Design review: an antibody Fv against RsfS

The target is the ribosomal silencing factor RsfS from Bacillota, a protein that keeps the two ribosomal subunits from joining.

Target sequence: MEKILDLILEAVDNKHGKDTVHIALTDAFTDHFIITTGNSPAQTQAIADEVERVMGKENIYVEQREGYREGSWILLDFGNIILHVFLPEQRQYYSLEKLWQ

Starting Fv: VH: DVQLQESGPSLVKPSQTLSLTCSVTGDTRNFLAWSWIRKFPGNRLEYMGYVFLEILERYNPSLKSRISITRDTSKNQYYLDLNSVTTEDTATYYCANGNLVYWGQGTLVTVSA VL: DIVLTQSPATLSVTPGNSVSLSCRASQSVSSKLHWYQQKSHESPRLLIKAASTRLSGIPSRFSGSGSGTDFTLSINSVETEDFGMYFCQQNYNGQVTFGGGTKLEIK

Heavy- and light-chain residues carry the prefixes H: and L:, and target residues carry none. Numbering is sequential along each chain. All structures and outcomes here are computed predictions, untested by experiment.

The site spans a sheet face (F33, E63, Q64, W73, L75, D77, H84), neighbouring loops (D27, F29, D31, G79, N80) and a helix (L99, W100). At the start, CDR-H2 covers the sheet, CDR-H1 reaches the helix, and the light chain meets the loops. Each step mutates the reference, meaning the best design so far, and is compared with it.

Step 1. Consider H:L32F, H:Y50R and H:L53F, which together are predicted to hurt binding. In the reference, H:L32 rests on L99 and W100, H:Y50 on F29, and H:L53 on W73. The variant has no reliable pose. A charge beside F29 or crowding by the new rings could be responsible, but the effects cannot be separated. The reference stays.

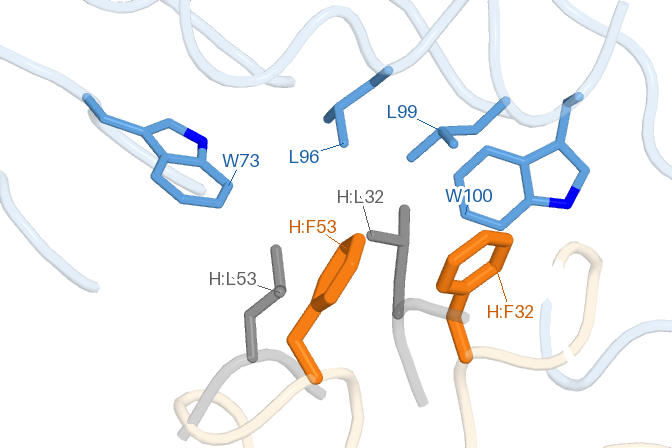
H:L32F and H:L53F near W73, L96, L99 and W100, with old side chains in gray, new ones in orange and target residues in blue. Each close-up shows one of several predicted models, with close polar atoms joined by dashes; the discussion ignores those that don't recur across predictions.

Step 2. With H:R29E in place, the binder is predicted to hold the target about as before. This CDR-H1 arginine only grazes L99, so reversing its charge may cost little. The variant's pose is uncertain, which limits that reading, and the mutation is dropped.

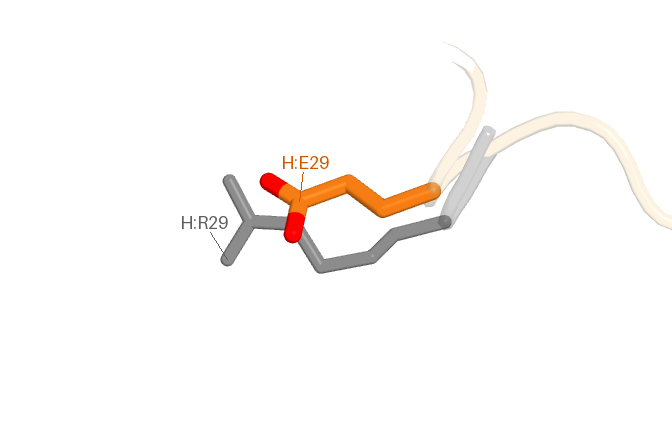
H:R29E, with no target residue close enough to draw.

Step 3. The predicted affinity of H:I55R comes out ahead of the reference. The isoleucine in CDR-H2 lies against W73 and L75. Arginine gives up L75 but keeps W73, hydrogen bonds to its backbone and reaches E66, while H:F52 also gains contact with W73. A long, basic side chain probably suits this spot because its stem can cover the aromatic ring while its tip approaches an acidic neighbour. This becomes the reference.

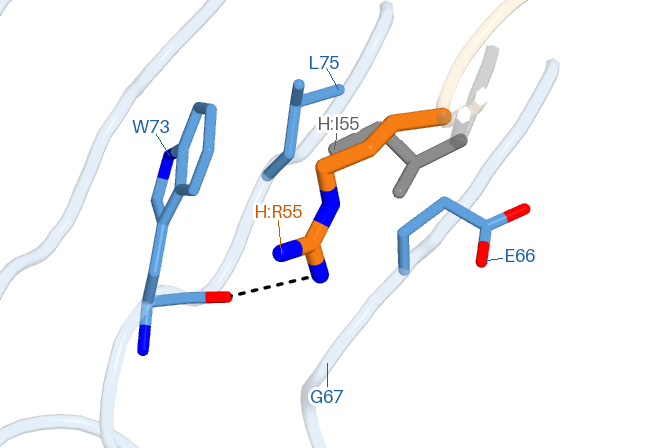
H:I55R beside E66, G67, W73 and L75.

Step 4. Take H:R58E with L:K49A: the pair is predicted to hurt binding badly. H:R58 forms salt bridges with E63 and D77 and touches G79, and the framework residue L:K49 pairs with D27. The variant cannot be placed with confidence. Removing both positive charges and facing acids with another acid is a likely cause, though each mutation's share is unknown. Neither is kept.

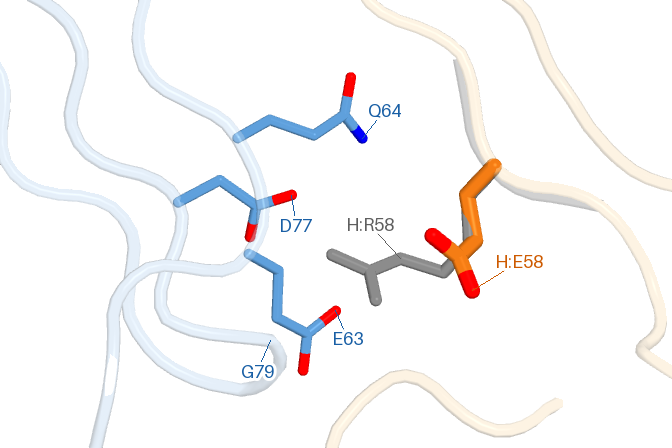
H:R58E laid onto the earlier design's pose, near E63, Q64, D77 and G79.

Step 5. Once H:E54D is introduced, modelled binding is essentially unchanged. Neither acid makes a lasting target contact from this CDR-H2 position. Elsewhere, L:V96 gains packing against A28 and L:N91 loses its hydrogen bond to that residue's backbone. The reference keeps the glutamate.

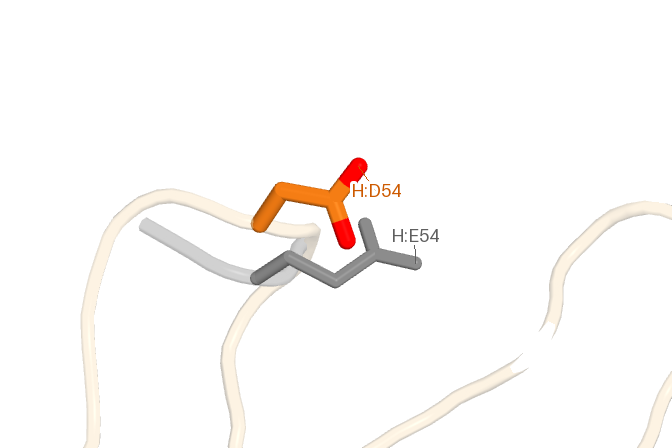
H:E54D, with no target residue within drawing range.

Step 6. The computed affinity of the H:F52D, H:L56T and L:H34Y variant falls far behind. H:F52 sits among F29, F33, W73, L75 and H84, and H:L56 covers Q64, L75 and D77. L:H34 touches D27 and hydrogen bonds to the T26 backbone. No dependable pose remains. Burying an aspartate in a largely nonpolar patch is a plausible culprit, but the other mutations also disturb existing contacts. All are discarded.

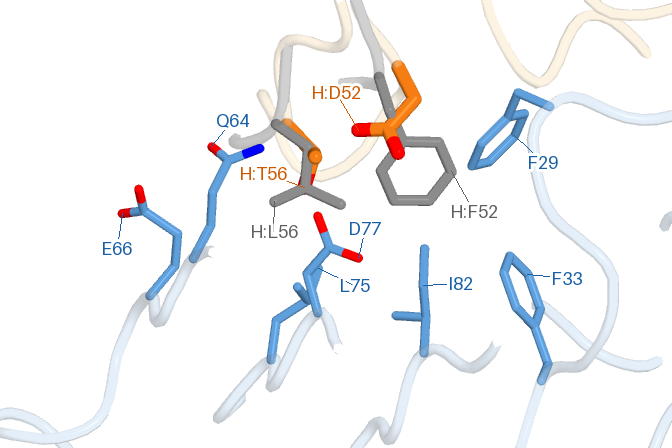
H:F52D and H:L56T laid onto the earlier design's pose, near F29, F33, Q64, L75 and D77.

Step 7. Next is L:N91L in CDR-L3, which makes no real difference to predicted binding. Leucine trades the hydrogen bond to the A28 backbone for packing against A28 and F29, and L:N93 loses its hydrogen bond to N80. Nonpolar gains and polar losses seem to balance. The reference stands.

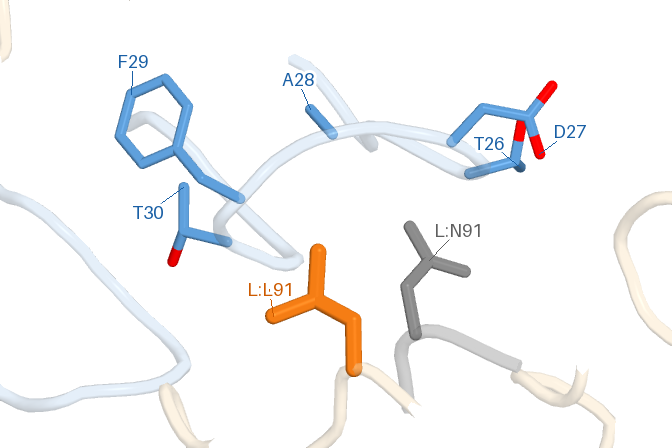
L:N91L beside the target segment from T26 to T30.

Step 8. With H:N30L, L:N91K and L:N93P installed, the binder is expected to bind much as before. H:30 only brushes L99 with either side chain. L:K91 retains the A28 backbone bond, packs against A28 and F29, and forms a salt bridge with D31. Proline, which has no backbone NH or polar side chain, loses the bonds L:N93 makes to D31 and N80. The changes may cancel, and none is carried forward.

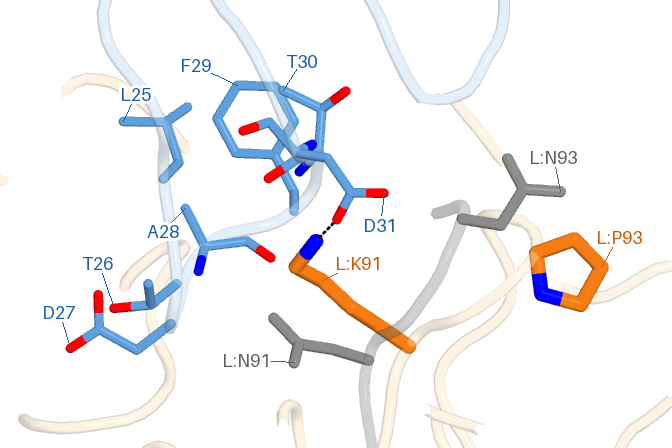
L:N91K and L:N93P near A28, F29, T30 and D31.

Step 9. Set against the reference, H:L32W, H:R55K and L:T53E come out ahead in predicted affinity. H:K55 preserves the contacts with E66 and W73, including the backbone bond, and recovers L75. H:W32 touches L99 but not W100 in this model, whereas leucine touches both. L:53 in CDR-L2 has no stable contact before or after. The extra packing by lysine may help, but no mutation is isolated. All three enter the reference.

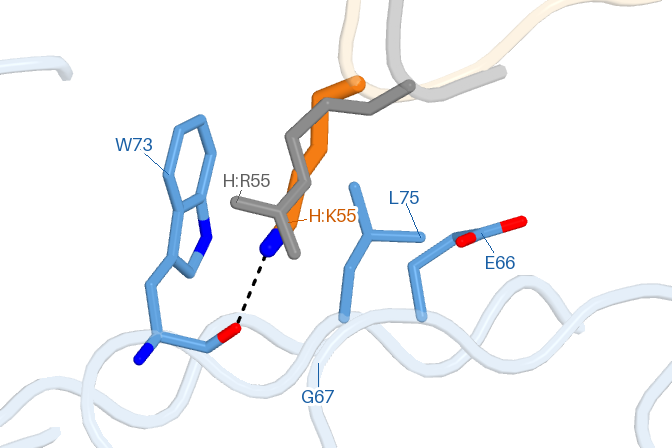
H:R55K beside E66, G67, W73 and L75.

Step 10. Turn to H:Y50F with L:N91Y, a combination predicted to help binding. H:F50 stays on F29 without the hydroxyl, and L:Y91 exchanges the A28 backbone bond for packing against D27 and A28. H:W32 gains contact with A28, while H:R58 lets go of E63 and hydrogen bonds to the backbones of F29 and G79. The benefit may come from a closer overall fit around the F29 loop. Both mutations are kept.

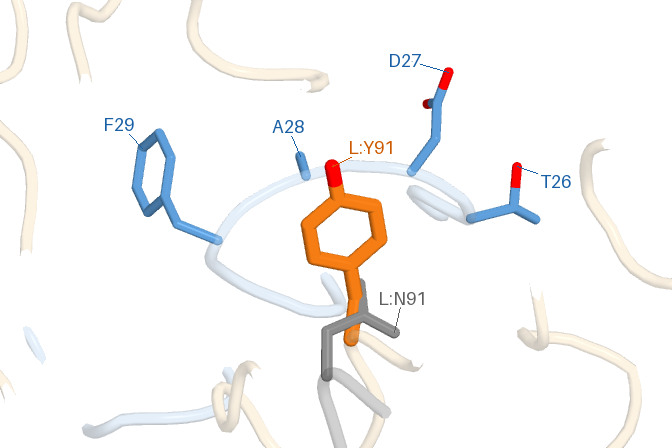
L:N91Y beside T26, D27, A28 and F29.

Step 11. Once H:F50V, H:L56N and L:G94H are made, the binder is predicted to bind far more loosely. Valine removes a ring from beside F29, and asparagine puts a polar group where leucine covers Q64, L75 and D77. Histidine adds bulk where glycine skims F29, D31, G79 and N80. Any of these could matter, and the pose is too uncertain to say which. The reference is retained.

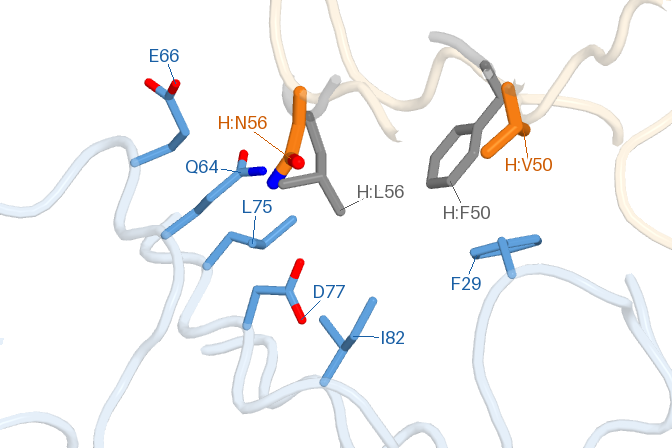
H:L56N and H:F50V near F29, Q64, L75, D77 and I82.

Step 12. The modelled affinity of H:R29L, L:K32F and L:G94T is far below that of the reference. H:29 remains marginal at L99. L:K32 in CDR-L1 hydrogen bonds to the L25 backbone, touches T26 and pairs with D31, and phenylalanine keeps none of this. L:T94 gains packing against G79 and N80, but L:Y91 loses A28. Losing the lysine's polar contacts is a reasonable, unproven explanation. The set is dropped.

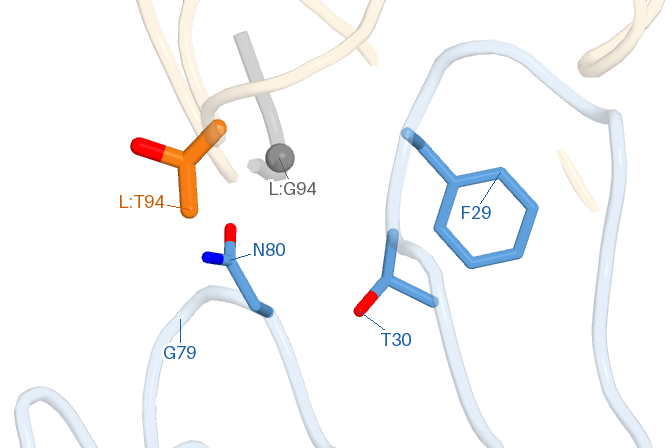
L:G94T near F29, T30, G79 and N80.

Step 13. Consider H:W32Y, H:K55R and L:Y91N, which leave predicted binding about level. H:W32 by now touches A28, F29, L99 and W100, and tyrosine keeps only the helix contacts. H:R55 packs like lysine but lacks the W73 backbone bond here. L:N91 replaces ring packing with backbone bonds to T26 and A28. L:N93 gains contact with N80, while L:K32 and L:H34 lose theirs with T26. These positions appear to allow alternative solutions, and the reference stays.

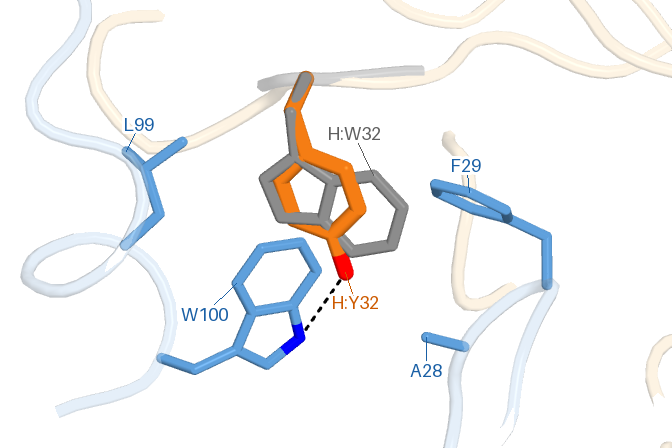
H:W32Y near A28, F29, L99 and W100.

Step 14. With H:A33G, H:E57R and L:G94K together, the binder is predicted to bind much more tightly. L:K94 packs against G79 and forms a salt bridge with E63, the acid H:R58 released earlier. H:57 keeps its backbone bond to Q64, and its charge reversal may suit the acidic surroundings. H:33 has no persistent contact in either form. H:E54 gains a hydrogen bond to Y94, while the contacts of H:W32 with L99, H:N99 with D27 and L:K32 with L25 disappear. Better charge matching is a plausible explanation, but credit belongs to the set, which becomes the reference.

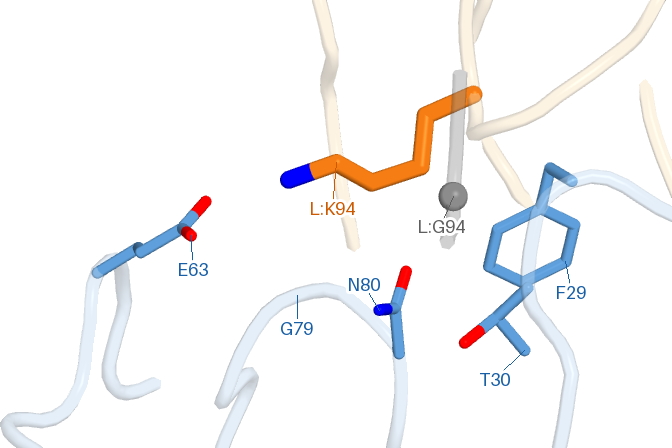
L:G94K near F29, T30, E63, G79 and N80.

Step 15. The expected affinity of H:F31I, H:F52L and H:E54R trails the reference by a wide margin. H:F31 only grazes L99, but H:F52 fills the patch formed by F29, F33, W73, L75, H84 and L96, and H:E54 bonds to Y94. The variant yields no trustworthy pose. Leucine may be too small to replace the ring, though losing the glutamate could also contribute. Nothing is kept.

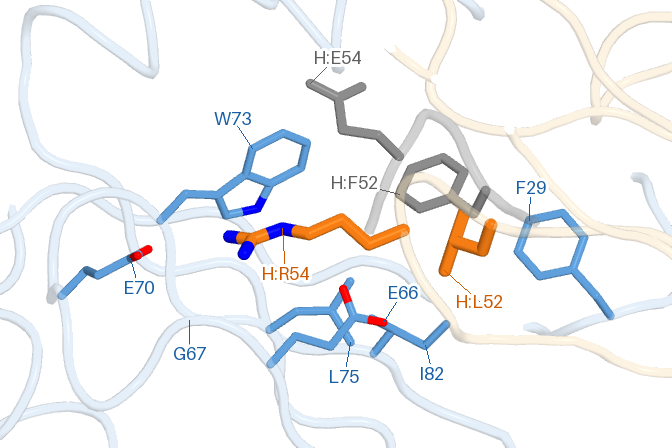
H:F52L and H:E54R near F29, E66, W73, L75 and I82.

Step 16. Take H:F31W, H:L56I and L:Y91K, which are predicted to hurt binding severely. H:31 stays peripheral to L99, as does L:91 to D27. H:I56 keeps F29 and L75 but loses the leucine's contacts with Q64 and D77. H:F52 also loses L96, and the H:E54 bond to Y94 disappears. Isoleucine's branching near the backbone may fit the sheet poorly, although it is not tested alone. The reference stands.

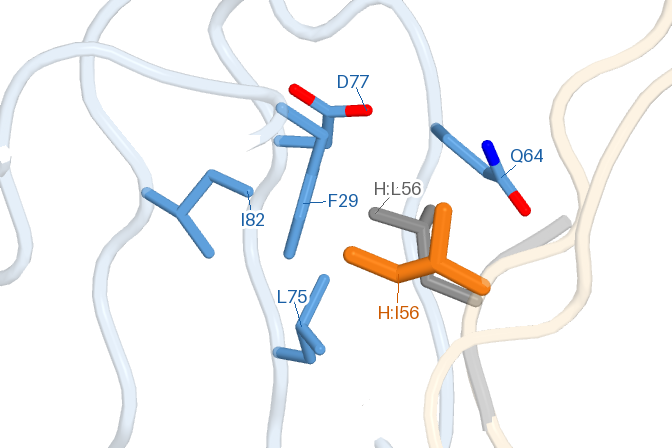
H:L56I beside F29, Q64, L75, D77 and I82.

The best design is the one from step 14, predicted to bind far better than the start and with a confidently modelled interface. It carries H:L32W, H:A33G, H:Y50F, H:I55K, H:E57R, L:T53E, L:N91Y and L:G94K.

Final Fv: VH: DVQLQESGPSLVKPSQTLSLTCSVTGDTRNFWGWSWIRKFPGNRLEYMGFVFLEKLRRYNPSLKSRISITRDTSKNQYYLDLNSVTTEDTATYYCANGNLVYWGQGTLVTVSA VL: DIVLTQSPATLSVTPGNSVSLSCRASQSVSSKLHWYQQKSHESPRLLIKAASERLSGIPSRFSGSGSGTDFTLSINSVETEDFGMYFCQQYYNKQVTFGGGTKLEIK

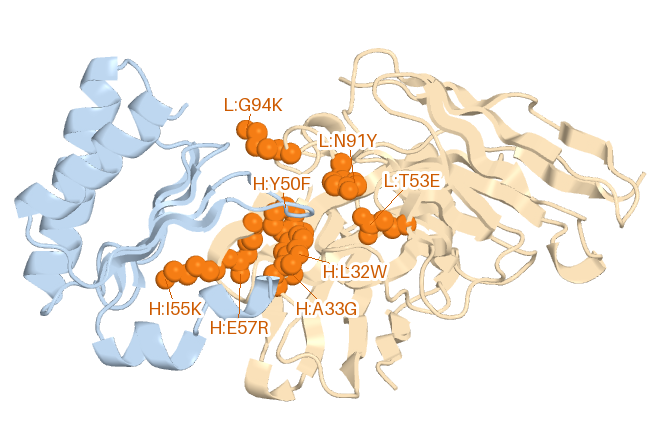
The whole final complex, with the target in pale blue, the binder in pale orange and side chains that differ from the start as orange spheres.

The predictions favor a nonpolar core built mainly by CDR-H2. It has phenylalanine at H:52 in the patch around F29, W73 and L75, leucine at H:56 across the sheet, and leucine at H:53 against W73 and L99. Aromatic rings at H:32 and H:50 add cover for F29.

Around this core they favor long, basic side chains facing the target's acids: H:55 near E66 and W73, H:58 at D77, L:49 at D27 and L:94 at E63. H:55 has the cleanest support, since it improves the prediction through a single mutation. H:57 bonds to Q64 through its backbone, H:E54 bonds to Y94, and L:91 tolerates several chemistries.

The changes to avoid are shrinking or charging H:52, replacing the leucine at H:56, removing the ring at H:50, and stripping the positive charge from H:58, L:49 or L:32. Each of these warnings comes from variants with several mutations, so the individual costs remain inferred.